# Substitutions at the interface between a minibinder and human uteroglobin

The starting design is a 90-residue minibinder with two helices, and the modeling finds no reliable placement for it on its target, human uteroglobin. All structures and changes in binding described here are computed, and none has been tested by experiment.

Target sequence: EICPSFQRVIETLLMDTPSSYEAAMELFSPDQDMREAGAQLKKLVDTLPQKPRESIIKLMEKIAQSSLCN

Starting binder sequence: SKKLEKLYKEAEIILLKIIKVLFFILLENMKIQRMAKKAEKKGDKKMLKKTKKYHDRVVKILRGLLEILAEETEKINKKLEEVEKEEAAQ

Each trial alters the incumbent, the best design so far, and is compared with it.

## The ends of the binder helices

Trial 1 puts tryptophan in place of Tyr8 and valine in place of Lys9, early in the binder's first helix, and predicted affinity is essentially unchanged. Neither design settles into a dependable position on the target, so their contacts cannot be compared. The starting design remains the incumbent.

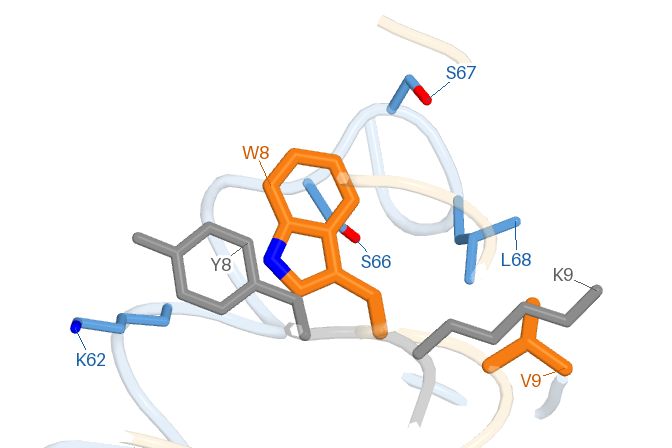
Trp8 and Val9 (orange) replace binder Tyr8 and Lys9 (gray), with target Lys62, Ser66, Ser67 and Leu68 in blue. Dashes in these pictures mark polar contacts in a single prediction; the text counts only contacts that most of the models share.

In trial 2, with valine in place of Gln33 farther along the first helix, predicted affinity increases greatly. The binder now takes a defined position, with Val33 against target Asp33 and Glu36. Although both are acidic, a compact nonpolar side chain can rest on their carbon atoms, and it may fit there better than the longer, polar glutamine. Val33 is carried forward.

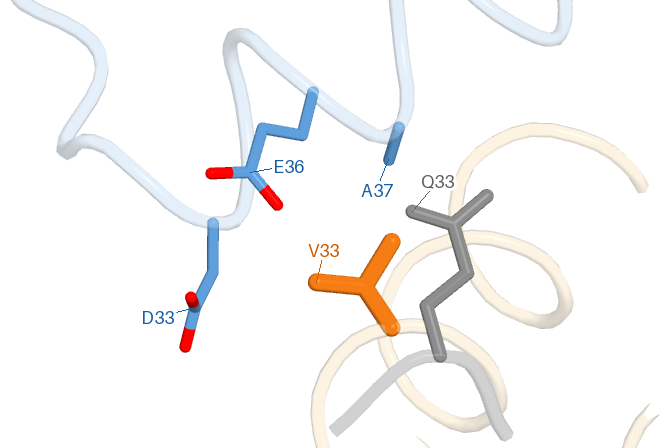
Valine in place of Gln33 beside target Asp33, Glu36 and Ala37, with the old binder superimposed on the new placement.

Trial 3 tests aspartate in place of Glu81, late in the second helix, and leaves predicted affinity about the same. Glutamate forms a salt bridge with target Lys58, while aspartate pairs with both Lys58 and Lys62. Elsewhere, binder Glu74 loses its salt bridge to target Lys51, which may cancel the gain. The incumbent stands.

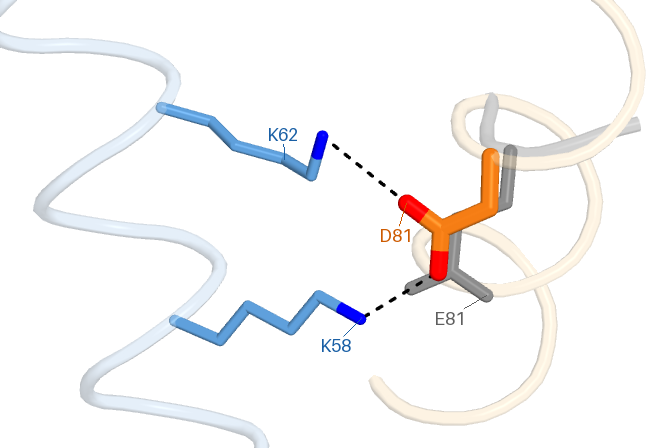
Aspartate in place of Glu81, with target Lys58 and Lys62.

## The nonpolar face and its borders

Predicted affinity also holds steady in trial 4, with isoleucine in place of Met30 in the first helix. Both side chains lie against target Met34 and Ala37, suggesting that this patch accepts more than one nonpolar shape. Some contacts elsewhere are exchanged without net benefit, and Met30 stays.

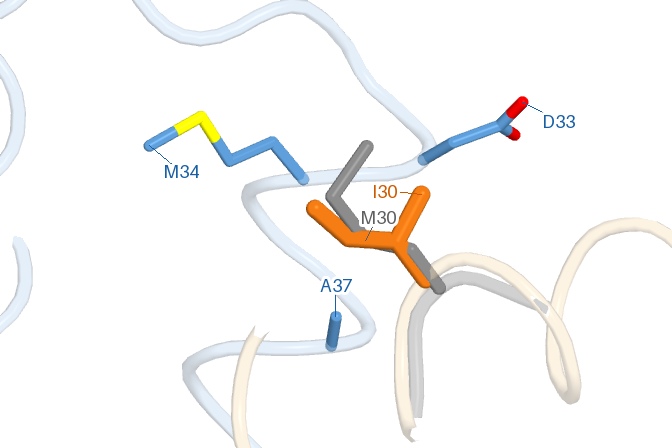
Isoleucine in place of Met30, with target Asp33, Met34 and Ala37.

Trial 5 combines methionine in place of Ile18 with tyrosine in place of Leu22, midway along the first helix, and predicted affinity falls sharply. Met18 keeps the contact with target Ile56. Where Leu22 rests on target Leu13, tyrosine also reaches Phe6, Val9, Ile10 and Leu41 and hydrogen bonds to Tyr21. Meanwhile, binder Leu15 and Ile25 lose contact with target Met60 and Leu44, respectively. The bulky ring may disturb the neighboring fit, though its effect cannot be separated from that of Met18. Neither is kept.

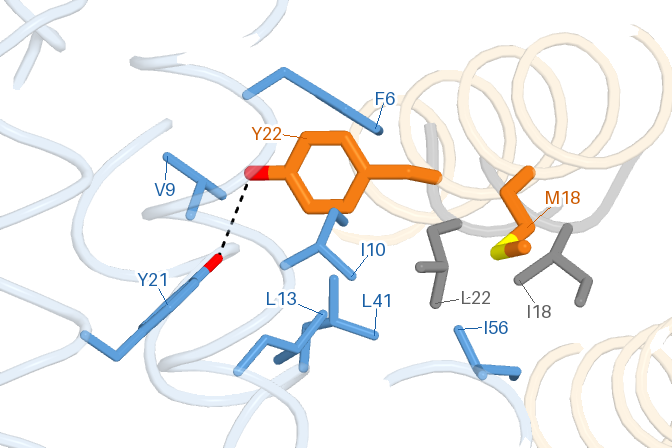
Tyrosine in place of Leu22 and methionine in place of Ile18, with target residues including Phe6, Leu13, Tyr21 and Ile56.

With histidine in place of Thr73 in the second helix, the design in trial 6 is predicted to bind far more weakly. Histidine retains threonine's contacts with target Ser55, Ile56 and Leu59 and adds a hydrogen bond to the Ser55 backbone. However, binder Tyr8 parts from target Lys62 and Ser66, and binder Ala11 from target Ile63. The ring is plausibly too large to fit without displacing nearby packing. The incumbent keeps Thr73.

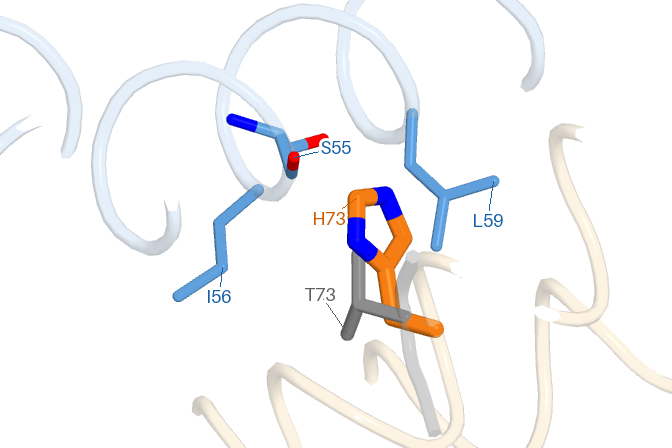
Histidine in place of Thr73, with target Ser55, Ile56 and Leu59.

Trial 7 introduces lysine in place of Leu26 and leucine in place of Met30, both in the first helix, and predicted affinity decreases. Leu26 touches target Ala37, whereas lysine also extends to Met34 and Leu41. Leu30 adds target Asp33 to methionine's contacts. Placing a charge among nonpolar side chains is a likely cost, although the trial does not isolate it. The pair is discarded.

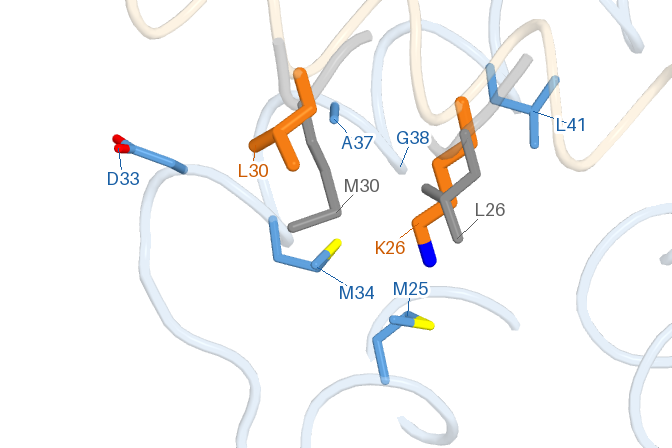
Lysine in place of Leu26 and leucine in place of Met30, with target residues including Asp33, Met34, Ala37 and Leu41.

In trial 8, leucine in place of both Lys9 and Ile25 lowers predicted affinity. Binder position 9 has no lasting target contact in either form, and position 25 meets target Leu41 and Leu44 in both. On the second helix, binder Arg63 loses its hydrogen bond to the backbone of target Thr47. Altered branching at position 25 may be responsible, but the local contacts do not explain the result. The incumbent is unchanged.

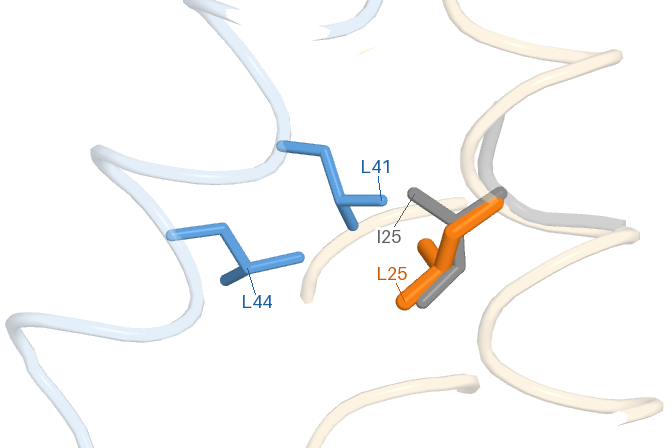
Leucine in place of Ile25, with target Leu41 and Leu44.

Trial 9 puts glutamine back in place of Val33, along with leucine in place of Ile76 in the second helix, and predicted affinity falls steeply. Position 76 still touches target Leu59, while Gln33 trades valine's packing against target Asp33 and Glu36 for a hydrogen bond to Gln40. The binder shifts, and its Leu15 loses target Met60 and Ile63. Together with trial 2, this suggests that valine helps hold the binder in register, although Leu76 may contribute to the loss. Val33 and Ile76 remain.

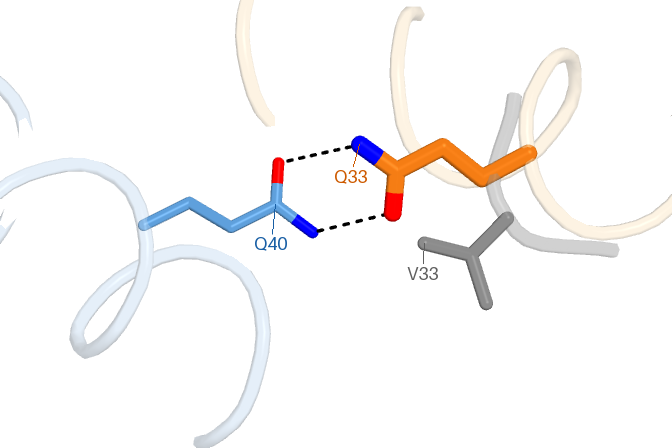
Glutamine in place of Val33 beside target Gln40, with the old binder superimposed on the new placement.

## The flanks of the first helix

Methionine in place of Glu12, in trial 10, produces a large decrease in predicted affinity. Glutamate only grazes target Ile63 and Leu68, and methionine lies fully against them. Yet binder Arg63 loses a hydrogen bond to target Thr47, binder Glu74 its salt bridge to target Lys51, and binder Val33 its contact with target Asp33. Closer local packing appears to come at the expense of distant interactions, and Glu12 stays.

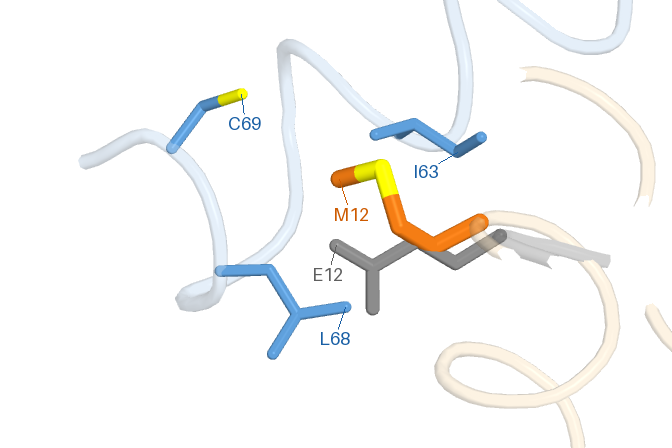
Methionine in place of Glu12, with target Ile63, Leu68 and Cys69.

Trial 11 pairs histidine in place of Tyr8 with valine in place of Ile19, and the design is predicted to bind about as tightly as the incumbent. His8 gives up tyrosine's contacts with target Lys62 and Ser66, while Val19 still reaches target Phe6. The tyrosine contacts therefore seem to contribute little. Neither substitution is adopted.

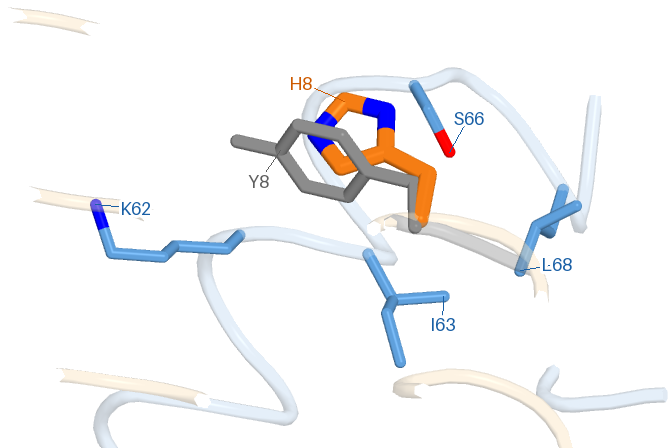
Histidine in place of Tyr8, with target Lys62, Ile63, Ser66 and Leu68.

With serine in place of Asn29 in trial 12, predicted affinity falls. Asparagine lies against target Ala37 and Gln40 and hydrogen bonds to the Ala37 backbone. Serine keeps only the packing on Ala37, probably because it is too short to make the same bond. A new hydrogen bond from binder His55 to target Gln40 evidently does not compensate, and Asn29 is retained.

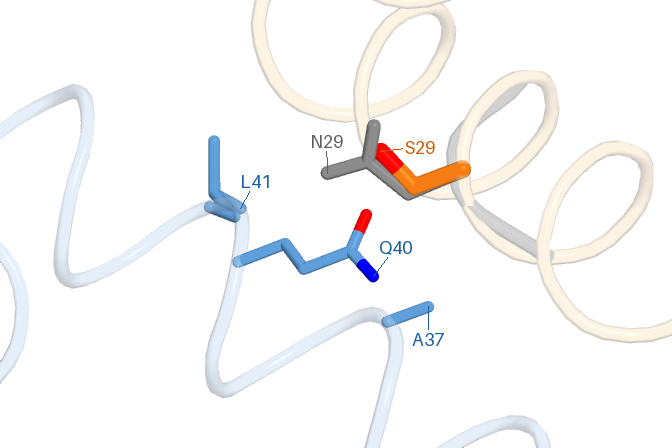
Serine in place of Asn29, with target Ala37, Gln40 and Leu41.

## Charged edges and packing across both helices

Trial 13 uses arginine in place of Lys6 and aspartate in place of Glu81, and predicted affinity rises slightly. Neither residue at binder position 6 makes a persistent target contact. Asp81 again bridges target Lys58 and Lys62, where glutamate reaches only Lys58, and this time the salt bridge from binder Glu74 survives. Since Asp81 alone is neutral in trial 3, the small gain may depend on Arg6 or on the combination. Both are carried forward.

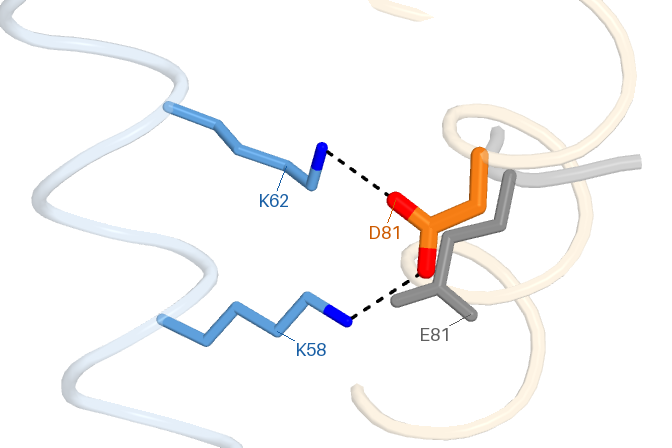
Aspartate in place of Glu81, shown with target Lys58 and Lys62.

In trial 14, with leucine in place of Met30 and alanine in place of Thr73, the design is predicted to bind slightly more tightly. Leu30 keeps target Met34 and Ala37 and adds Asp33, while nearby binder Arg34 gains a salt bridge to target Asp31. Ala73 stays against target Ser55 and Leu59 but releases Ile56. A preference for small residues at position 73 would agree with trial 6, though neither substitution can be credited alone. This design becomes the incumbent.

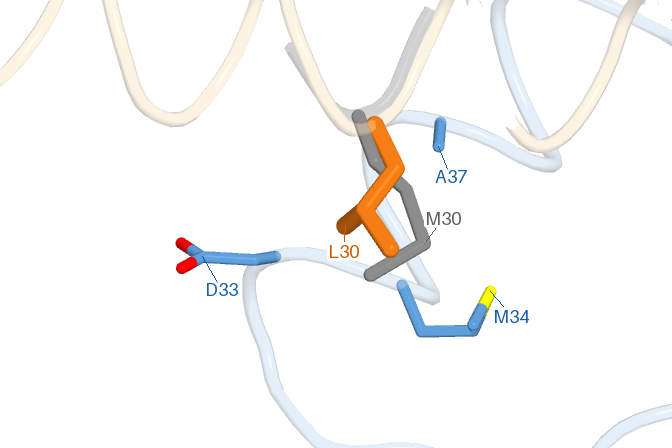
Leucine in place of Met30, with target Asp33, Met34 and Ala37.

Trial 15 sets aspartate in place of Glu28 and glutamate in place of Asn29, and predicted affinity decreases slightly. Binder position 28 has no stable target contact before or after. Glu29 preserves the packing against target Ala37 and Gln40 but loses the backbone hydrogen bond, as expected of a carboxylate with no hydrogen to donate. As in trial 12, that loss is a plausible cause. Both substitutions are dropped.

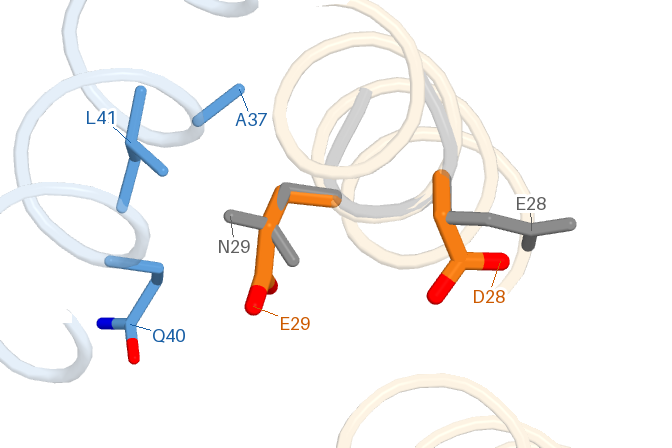
Glutamate in place of Asn29 and aspartate in place of Glu28, with target Ala37, Gln40 and Leu41.

With tryptophan in place of both Glu74 and Leu80 in the second helix, the trial 16 design is predicted to bind more weakly. Trp74 lies against target Lys51 but cannot form glutamate's salt bridge to it. Trp80 keeps leucine's contact with target Lys62 and adds Ser66, and contacts along the first helix rearrange. The lost charge pair, the added bulk or both could account for the decrease. The incumbent stands.

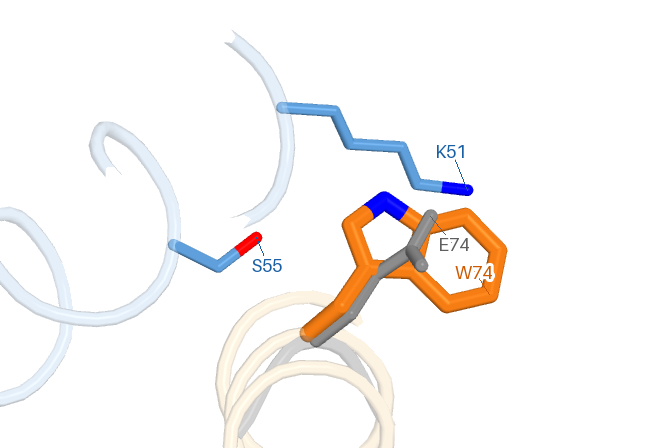
Tryptophan in place of Glu74, with target Lys51 and Ser55.

Trial 17 introduces phenylalanine in place of Leu15 in the first helix and asparagine in place of Val59 in the second, and predicted affinity increases slightly. Phe15 meets the same target residues as leucine, Leu59, Met60 and Ile63, and may cover this nonpolar patch more fully. Asn59 rests against target Leu44, which valine scarcely reaches. Binder Ile19 also gains target Ile10, and binder His55 gains target Gln40. The two substitutions are kept, with their separate contributions unresolved.

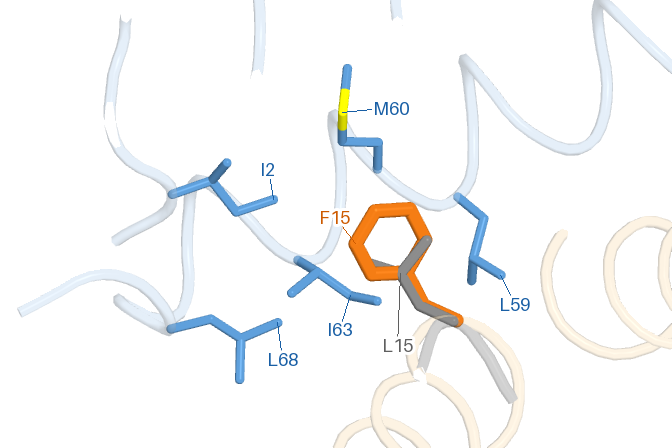
Phenylalanine in place of Leu15, with target residues including Leu59, Met60 and Ile63.

## The interface as a whole

The best design overall is that of trial 17, which differs from the start by Arg6, Phe15, Leu30, Val33, Asn59, Ala73 and Asp81. Its interface is modeled with confidence, and it is predicted to bind far more tightly than the starting design. Val33 supplies the only large step upward.

Final binder sequence: SKKLERLYKEAEIIFLKIIKVLFFILLENLKIVRMAKKAEKKGDKKMLKKTKKYHDRVNKILRGLLEILAEEAEKINKKLDEVEKEEAAQ

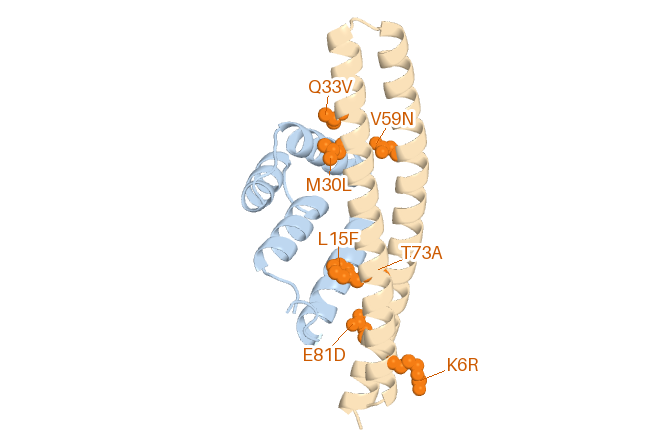
The final complex, with uteroglobin in pale blue, the binder in pale orange and side chains that differ from the start as orange spheres.

The predictions favor a nonpolar stripe along the first helix. Binder Phe15, Ile18, Ile19 and Leu22 cover target residues including Met60, Ile56, Phe6 and Leu13, while binder Ile25, Leu26 and Leu30 cover target Leu41, Leu44, Met34 and Ala37. Compact valine is strongly preferred to glutamine at binder position 33, and asparagine is the best residue tried at position 29, where it bonds to the target backbone. Binder positions 8, 19 and 30 appear more tolerant.

On the second helix, the predictions favor a small side chain at position 73. They also support keeping binder Arg63 bonded to target Thr47, and acidic residues at binder positions 74 and 81 opposite target Lys51, Lys58 and Lys62. Single substitutions argue against methionine at binder position 12, serine at 29 and histidine at 73. Paired substitutions suggest, less firmly, avoiding tyrosine at 22, leucine at 25, lysine at 26 and tryptophans at 74 and 80. Extra local contacts often accompany lower predicted affinity, so the favored side chains are those that fit their own site while leaving both helices seated.